The target is dynein light chain Tctex-type 1 from Oomycota.

Target sequence: MSCGRPFKRRKIIMENAAYEFHQIQDEVKKITQEIPEKVLSGHTYHAADVHEWTTDISSQCLKELKGVANGSAGFKYIVNCTILQKRNAGYHTNSSCFWDAERDGSVSIRWENATMTCVLTVYCVSLQ

Starting antibody Fv, with its heavy chain (HC) and light chain (LC) each numbered sequentially: VH: QVQLVQSGAEVKKPGASVKVSCKASGYDFDVYYINWMRQAPGQGLEWMGWILPLSGRTKYADKFQGRVTFTLDTSISTAYMELSRLRSDDTAVYYCAREQLLLGDALPYWGQGTLVTVSS VL: DVVMTQSPLSLPVTLGQPASISCRSSQSVLTTYGTALLHWYLQKPGQSPQLLIYKVSNRFSGVPDRFSGSGSGTDFTLKISRVEAEDVGVYYCMQGVNTTATFGQGTKLEIK

This is the structural model for those sequences.
Amino acid sequence: MSCGRPFKRRKIIMENAAYEFHQIQDEVKKITQEIPEKVLSGHTYHAADVHEWTTDISSQCLKELKGVANGSAGFKYIVNCTILQKRNAGYHTNSSCFWDAERDGSVSIRWENATMTCVLTVYCVSLQ
Amino acid sequence: QVQLVQSGAEVKKPGASVKVSCKASGYDFDVYYINWMRQAPGQGLEWMGWILPLSGRTKYADKFQGRVTFTLDTSISTAYMELSRLRSDDTAVYYCAREQLLLGDALPYWGQGTLVTVSS
Amino acid sequence: DVVMTQSPLSLPVTLGQPASISCRSSQSVLTTYGTALLHWYLQKPGQSPQLLIYKVSNRFSGVPDRFSGSGSGTDFTLKISRVEAEDVGVYYCMQGVNTTATFGQGTKLEIK
């Protein structure tokens, strides 16, 4: 999605800068891809471990997001992490957000190995 | 600025244990894996394992499984490596290093090293 | 179980000349997204190792642009376009797949 044409309004950014998702999108995506790989690589699905794995993934994700440019000052983050055992079953999920599409955004990443699928979604809500 | 400061040199007898500390500063200690390596005199680097401070989870290289233990004191941002049942071939410089996720788990920051000498 | 093999193990180089160090892995070093977790370190005499190149070809902050990394599959190369006196030391490749680490044996670079 490309940013629309610039407004003629003055740069409010000079005093109370608003942050837009496109400014951090690539870094957020990279974090979102790399953390499930770090935590889950080399593991087989085990029901006793998934709580720890989802907690580790979401906590590490939030801490890495805190370091994104002006992330802690410019955005709030919501992280949702789902781990599914592969059983040839269908899976469908949907998110609907009532927000400012020019400022806010999300990244969703599907990580998988032979025994499980991890869906990690990060919502980035710009602070005003 | 990221800094890892290790404890001083140690001399031990065979059969003893050694505990090396690694105090971190300049970053959020909880988020980054701490890796441990060693280097025998005149030899290359050898990975021993890691610990994640956030959860306390560890991974040990097979060679050291059962002899090495990684622990933490998060109140002072310090990681510890304890190696038991020391042998003369455990004589080495021991390093801690912090890995960085976005660098593909490369190790950009290293402690200064701790010489452990095991002699009878 | 990944074995990292460096060549040469000893590399005498004339000051100002290029140098090339090879690293070969016994297995793939790719993540599920196809990123190669292959890194290069320099250990100068009496010092701790320092990161030079991460993920095959990316220079770490502060590393001079005369250092470059390349490679694919299981074969990787570190190049120095013009060796300087400060480049003396032992170079290590490292792989980080499956949350383990394996170093090559090291390549000692010396000025002739």
């Amino acid at each position: 999605m490309s940013c629309g044409r610039p407004f003629k309004r003055r740069k409010i950014i000079m005093e109370n800068a608003a942050y837009e998702f496109h400014q951090i999108q690539d870094e957020v995506k990279k974090i979102t891809q790399e953390i499930p790989e770090k935590v889950l690589s080399g593991h087989t699905y085990h029901a006793a471990d998934v709580h720890e794995w989802t907690t580790d993934i979401s906590s590490q994700c939030l801490k890495e997001l805190k370091g994104v440019a002006n992330g802690s000052a410019g955005f709030k983050y919501i992280v949702n992490c789902t781990i599914l055992q592969k059983r040839n079953a269908g899976y469908h999920t949907n998110s609907s957000c009532f927000w400012d599409a020019e400022r806010d955004g999300s990244v969703s990443i599907r990580w998988e190995n032979a025994t499980m699928t991890c869906v990690l979604t990060v919502y980035c809500v710009s602070l005003q | 600025q990221v800094q890892l400061v290790q404890s001083g040199a140690e001399v031990k007898k065979p059969g003893a244990s050694v505990k090396v500390s690694c105090k971190a500063s300049g970053y959020d200690f909880d988020v980054y894996y701490i890796n441990w390596m060693r280097q025998a005199p005149g030899q290359g680097l050898e990975w021993m394992g890691w610990i994640l401070p956030l959860s306390g989870r560890t991974k040990y290289a097979d060679k050291f499984q059962g002899r090495v233990t990684f622990t933490l004191d998060t109140s002072i941002s310090t990681a510890y490596m304890e190696l038991s049942r020391l042998r003369s071939d455990d004589t080495a410089v021991y390093y801690c290093a912090r890995e960085q996720l976005l660098l593909g788990d490369a190790l950009p920051y290293w402690g200064q090293g701790t010489l452990v000498t095991v002699s009878s | 179980d990944v074995v990292m093999t460096q060549s040469p193990l000893s590399l005498p180089v004339t000051l100002g000349q290029p140098a090339s160090i090879s690293c070969r892995s016994s297995q793939s070093v790719l993540t599920t997204y196809g990123t190669a977790l292959l890194h290069w370190y320099l250990q100068k005499p009496g010092q701790s190792p320092q990161l030079l190149i991460y993920k095959v070809s990316n220079r770490f902050s502060g590393v001079p642009d005369r250092f470059s990394g390349s490679g694919s599959g299981t074969d990787f190369t570190l190049k120095i376009s013009r060796v300087e006196a400060e480049d003396v030391g032992v170079y290590y490749c490292m792989q980080g797949v499956n949350t383990t680490a394996t170093f090559g044996q090291g390549t000692k670079l010396e000025i002739k």

All structures and outcomes here come from computational predictions assessed at the binding interface, and none is measured.

The first candidate combines HC S55->K, LC T31->N and LC T99->W. In the starting design, which is the initial baseline, HC S55 grazes target D56, LC T31 rests on target E37, and LC T99 lies against target K38. The candidate scores below the baseline. It has no reliable pose, though tryptophan may be too bulky beside target K38.

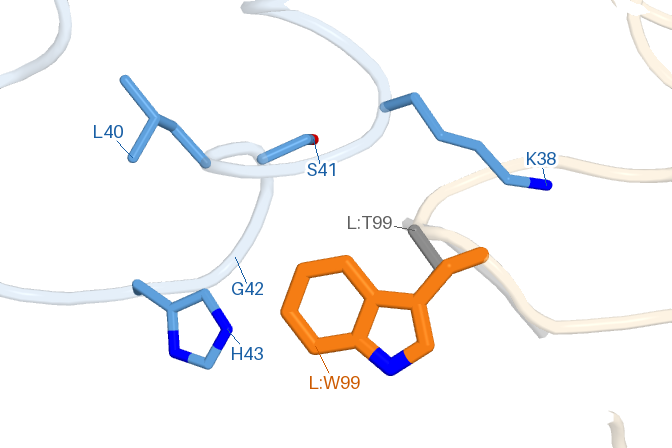
LC T99->W is shown with the old side chain gray, the new one orange, and target K38, L40, S41, G42 and H43 blue. In every panel, a dashed line is a polar contact in that particular model; the text goes by what most predictions agree on, which may be fewer bonds.

HC L101->I and HC L102->N alter CDR-H3, alongside LC Y33->H. The first leucine contacts target E34, I35, K38 and E64, and the second target K30 and I31. The tyrosine meets target Q33 and W111 and hydrogen-bonds to the target R110 backbone. These substitutions are predicted to impair binding severely. New contacts are uncertain, but polar asparagine probably covers target I31 poorly.

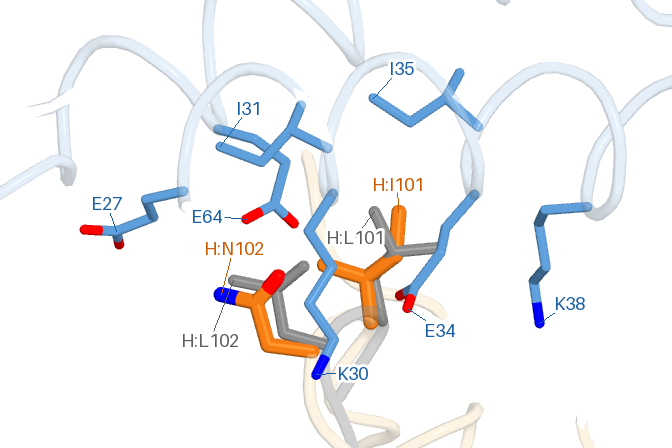
HC L101->I and HC L102->N are overlaid on the baseline pose with target E27, K30, I31, E34, I35, K38 and E64.

HC D30->E, HC R57->N and LC T31->Q replace, respectively, an aspartate without a steady partner, an arginine salt-bridged to target E52 and D56, and the threonine beside target E37. The set is predicted to diminish binding. No dependable pose emerges, but neutral asparagine cannot form the arginine's salt bridges, a plausible cost.

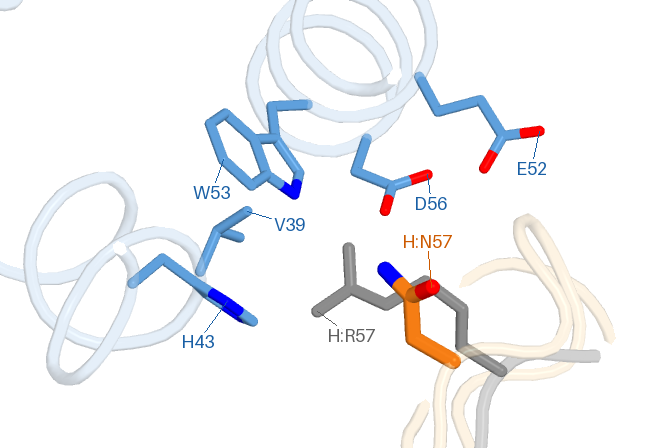
HC R57->N appears with target V39, H43, E52, W53 and D56.

Another candidate carries HC Y33->H, HC E99->D and HC L102->E. The tyrosine leans on target K38, the glutamate pairs with that lysine's charge, and the leucine covers target K30 and I31. It scores far below the baseline and cannot be placed confidently. A shorter acid may not reach the lysine, while HC E102 would bring charge to a nonpolar contact.

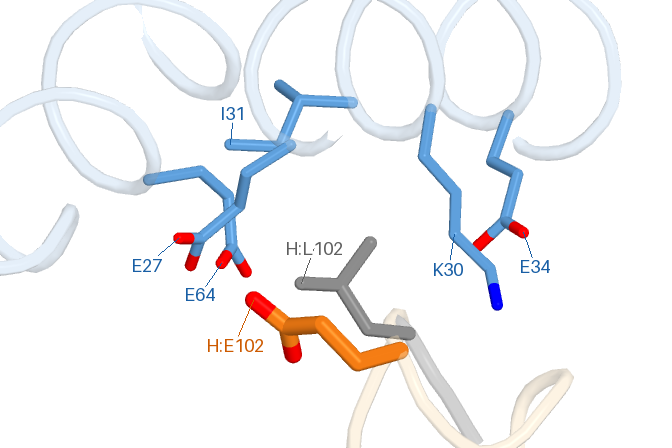
HC L102->E is overlaid on the baseline pose with target E27, K30, I31, E34 and E64.

The substitutions LC T32->S, LC N98->G and LC A101->S come together. LC T32 hydrogen-bonds to target E37 through backbone and side chain, LC N98 bonds to target S41, and LC A101 has no consistent contact. The result falls below the baseline. Its geometry is unresolved, though glycine removes a hydrogen-bonding side chain and may loosen CDR-L3.

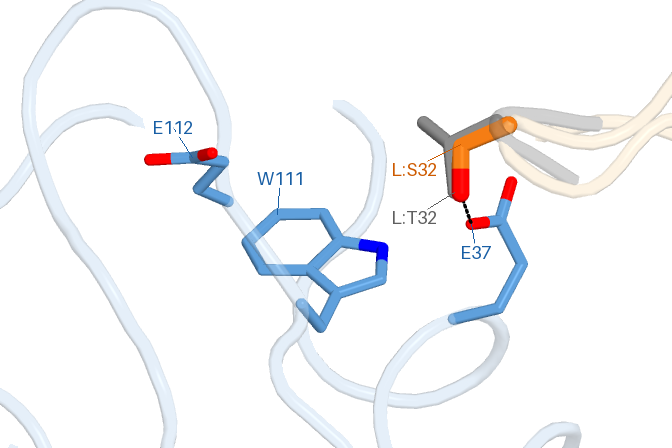
LC T32->S is drawn beside target E37, W111 and E112.

HC L101->Y, HC L102->Y and HC D105->Q change the two leucines lying along the target helix from K30 to K38, and an aspartate salt-bridged to target K38. This combination is predicted to impair binding. Without a trustworthy pose, crowding by the rings and loss of the charge pair both remain possible causes.

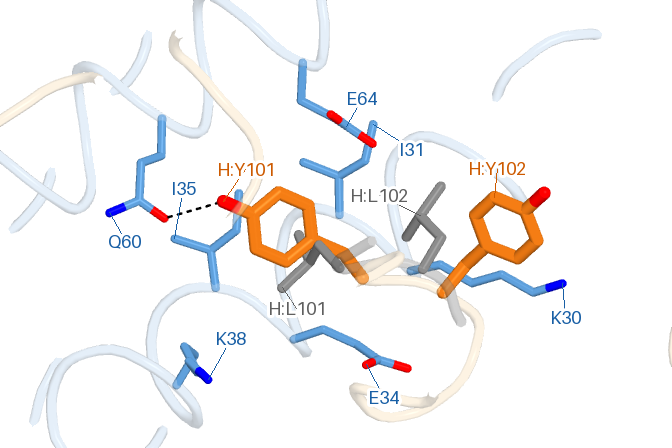
HC L101->Y and HC L102->Y appear with target K30, I31, E34, I35, K38, Q60 and E64.

HC L54->N joins LC T31->K and LC N98->H, at positions that touch target S59, E37 and S41, respectively. The candidate scores far below the baseline. Its contacts cannot be assigned, and the cause is unclear, although replacing leucine with a polar amide could weaken CDR-H2 packing.

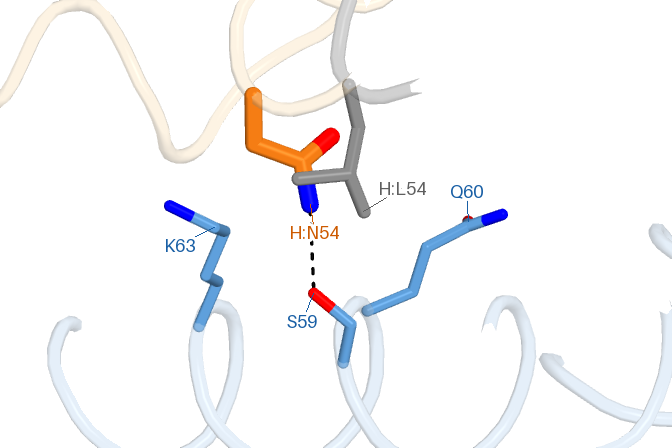
HC L54->N is shown near target S59, Q60 and K63.

HC S55->R, HC L102->N and LC T31->H replace the serine skimming target D56, the leucine on target K30 and I31, and the threonine on target E37. Together they are predicted to diminish binding sharply. The pose is uncertain, but a second large loss involving HC L102->N suggests that this position needs a nonpolar side chain.

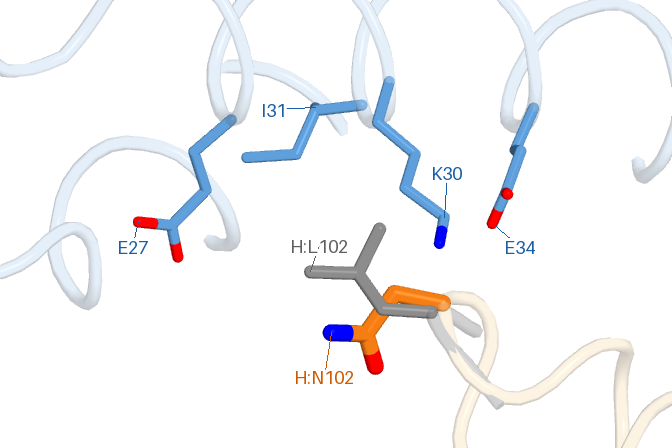
HC L102->N is overlaid on the baseline pose with target E27, K30, I31 and E34.

The next candidate has HC D28->S, HC Y33->A and LC K55->R. The aspartate lies against target K63, the tyrosine against target K38, and the lysine forms a salt bridge with target E34. It scores below the baseline, with no settled placement. Removing the aromatic ring may leave target K38 less enclosed.

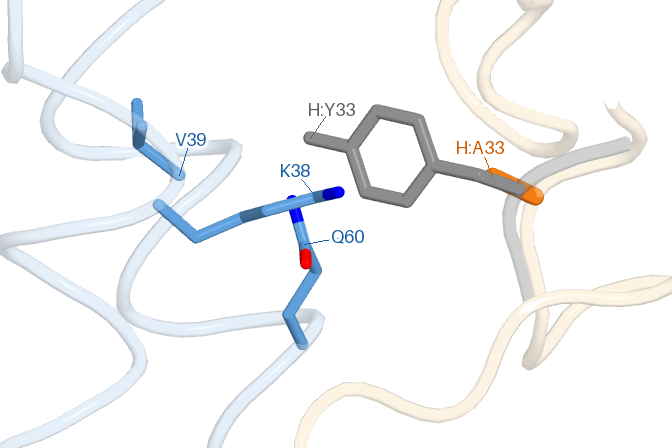
HC Y33->A is overlaid on the baseline pose with target K38, V39 and Q60.

HC L102->V alone shortens the side chain covering target K30 and I31. This substitution is predicted to impair binding, so the starting design remains the baseline. Valine's contacts are undetermined, but nonpolar character alone seems insufficient here: leucine's longer reach or different branching probably matters too.

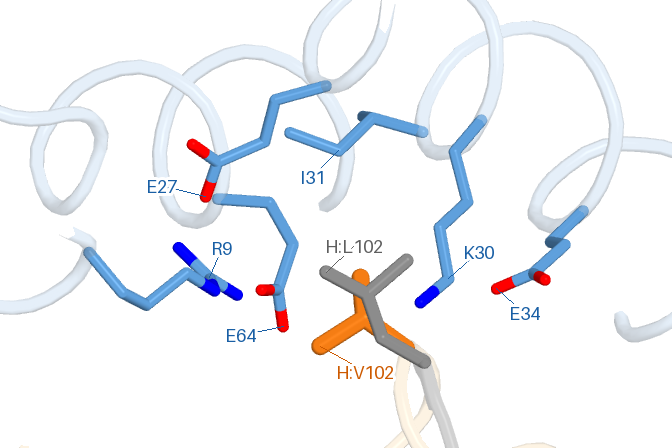
HC L102->V appears with target R9, E27, K30, I31, E34 and E64.

LC T99->N, also made alone, replaces the CDR-L3 threonine resting against target K38. The candidate scores far above the baseline and takes its place. Asparagine keeps the packing and adds hydrogen bonds to both the backbone and side chain of target K38, probably because its amide can donate and accept at once. Elsewhere, HC Y33 gains contact with target Q60 and HC S55 hydrogen-bonds to target D56, suggesting a closer overall fit.

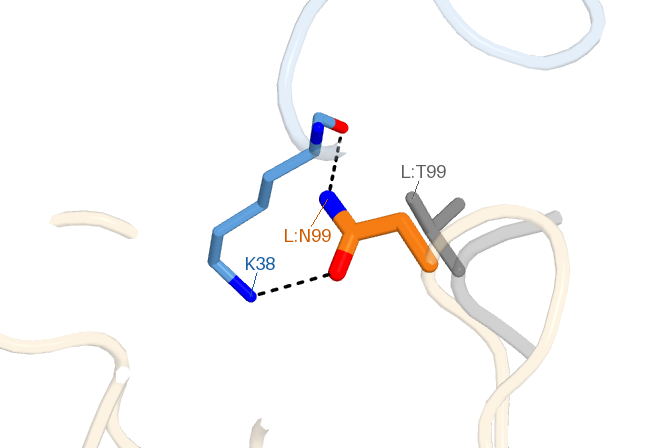
LC T99->N is drawn with target K38.

On this baseline, HC Y32->W and HC L101->Y accompany LC N99->D. HC Y32 only brushes target E64, HC L101 sits among target E34, I35, K38 and E64, and LC N99 holds target K38. The changes are predicted to impair binding greatly. No reliable structure results, but the larger rings may crowd the helices, and aspartate lacks the amide that can donate a hydrogen bond to the target backbone.

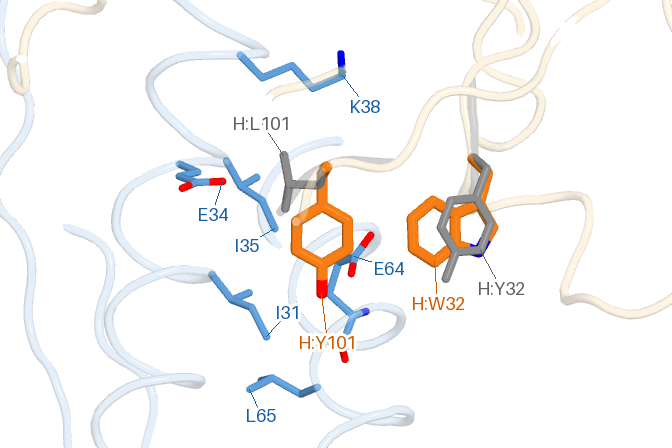
HC L101->Y and HC Y32->W are overlaid on the baseline pose with target I31, E34, I35, K38, E64 and L65.

HC L102->H, LC T31->D and LC Y33->V affect the leucine on target K30 and I31, the threonine on target E37, and a tyrosine now spanning target Q33, E34 and E37. This candidate scores far below the baseline. Its arrangement is unclear, though lost packing and repulsion between LC D31 and target E37 could both contribute.

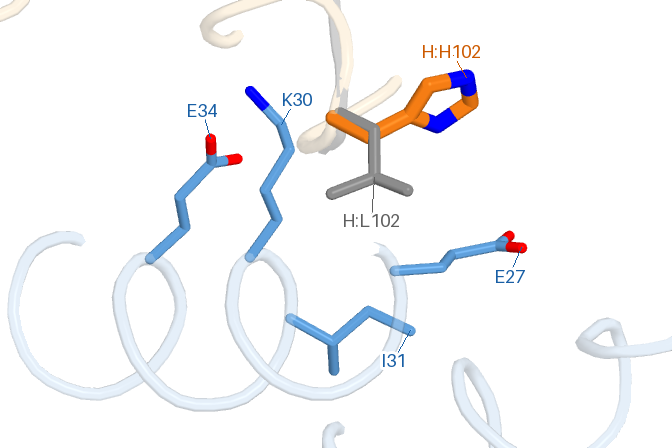
HC L102->H is overlaid on the baseline pose with target E27, K30, I31 and E34.

HC Y32->F, HC S55->T and LC T32->I are tested together. Beforehand, HC Y32 grazes target E64, HC S55 hydrogen-bonds to target D56, and LC T32 hydrogen-bonds to target E37 and W111. The trio is predicted to improve binding and is carried forward. LC I32 lies against target W111, HC T55 only skims target D56 and S59, and HC F32 has no stable contact. Nonpolar packing on the tryptophan may outweigh the lost hydrogen bonds, although no substitution is isolated.

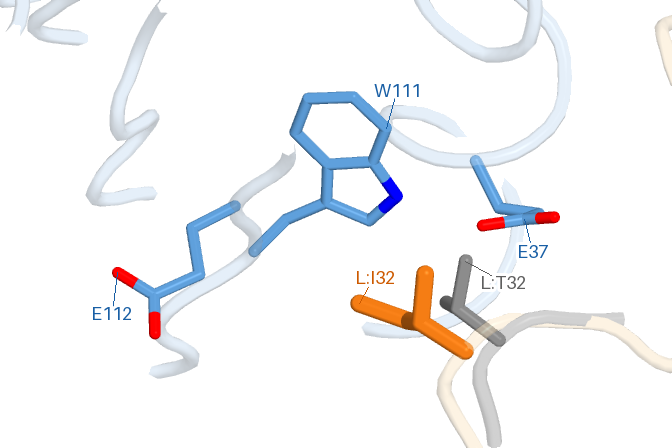
LC T32->I is shown beside target E37, W111 and E112.

HC R57->K, HC L102->F and HC D105->G replace the arginine bridging target E52 and D56, the leucine over target K30 and I31, and the aspartate paired with target K38. They are predicted to diminish binding markedly, and yield no dependable pose. Glycine forfeits a salt bridge, while lysine and phenylalanine may retain suitable chemistry in an unsuitable shape.

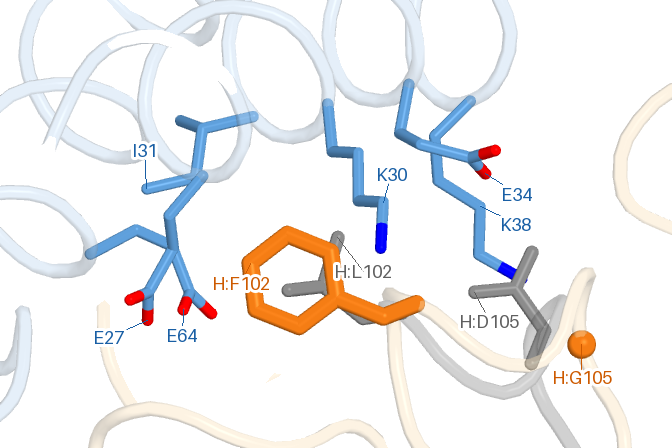
HC L102->F and HC D105->G appear with target E27, K30, I31, E34, K38 and E64.

A further candidate combines HC F32->H, HC T55->L and LC N98->H. The phenylalanine lacks a steady partner, and the threonine brushes target D56 and S59. The asparagine lies against target S41 and G42, hydrogen-bonding to the former and to the latter's backbone. Scoring above the baseline, this candidate replaces it. LC H98 preserves those contacts, HC H32 lightly touches target E64, and HC L55 settles against target D56. That added packing may help, but the credit cannot be divided. LC N98->H also occurs in an earlier large loss, which may therefore reflect its companions or the different background.

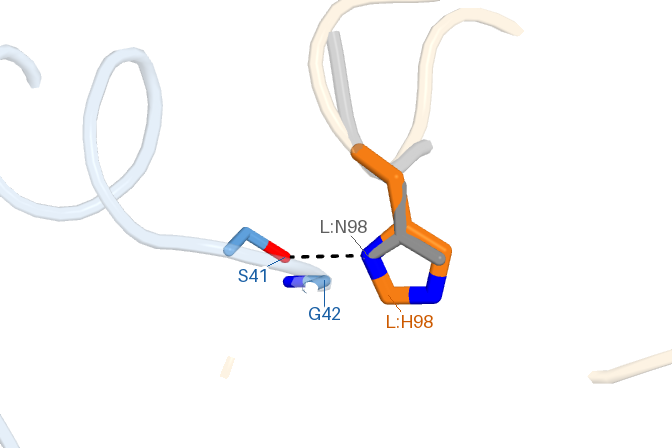
LC N98->H is drawn with target S41 and G42.

HC D30->K, HC R57->H and LC H98->S change an aspartate now salt-bridged to target K63, the arginine paired with target E52 and D56, and the histidine on target S41 and G42. The candidate scores far below the baseline and is not kept. Its pose is unresolved, but HC K30 could repel target K63, and a mostly neutral histidine is probably a poor partner for two acids.

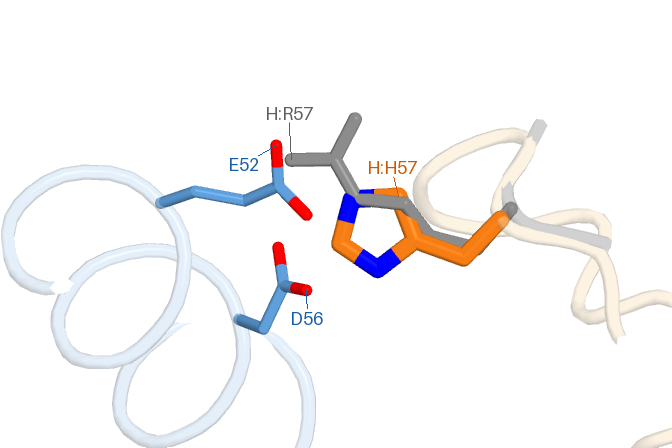
HC R57->H is overlaid on the baseline pose with target E52 and D56.

The best design carries HC Y32->H, HC S55->L, LC T32->I, LC N98->H and LC T99->N. It scores far above the start, and its interface is predicted with confidence.

Final sequence: VH: QVQLVQSGAEVKKPGASVKVSCKASGYDFDVHYINWMRQAPGQGLEWMGWILPLLGRTKYADKFQGRVTFTLDTSISTAYMELSRLRSDDTAVYYCAREQLLLGDALPYWGQGTLVTVSS VL: DVVMTQSPLSLPVTLGQPASISCRSSQSVLTIYGTALLHWYLQKPGQSPQLLIYKVSNRFSGVPDRFSGSGSGTDFTLKISRVEAEDVGVYYCMQGVHNTATFGQGTKLEIK

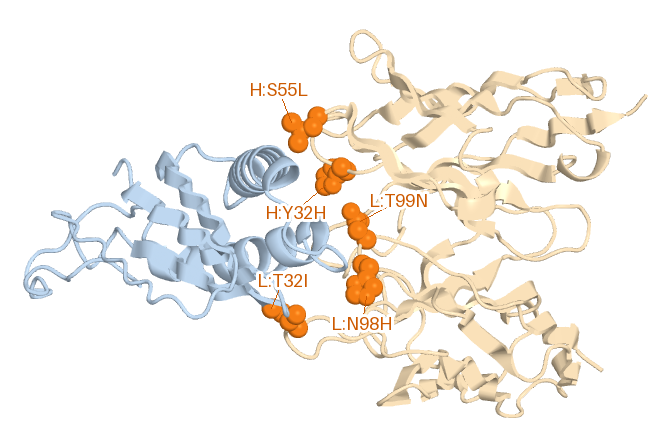
The final complex shows the target in pale blue and the binder in pale orange, with side chains that differ from the start as orange spheres.

The predictions favor a binder that surrounds target K38, with acids at HC 99 and HC 105, an aromatic ring at HC 33, and asparagine at LC 99, the only individually isolated gain. They also favor leucines at HC 101 and HC 102 over target I35 and I31. Around this center, charges are complementary: HC R57 meets target E52 and D56, while HC D28 and HC D30 meet target K63. Grouped substitutions give more tentative support to leucines at HC 54 and HC 55, isoleucine at LC 32 against target W111, tyrosine at LC 33 on target Q33, and a hydrogen-bonding histidine or asparagine at LC 98 beside target S41 and G42.

The clearest change to avoid is replacing HC L102, where even valine is predicted to impair binding. Candidates that disturb the salt bridges, put tyrosine at HC 101, place a positive charge at HC 55 or replace LC T31 also score below their baselines, although each of these changes is seen only in combination with others.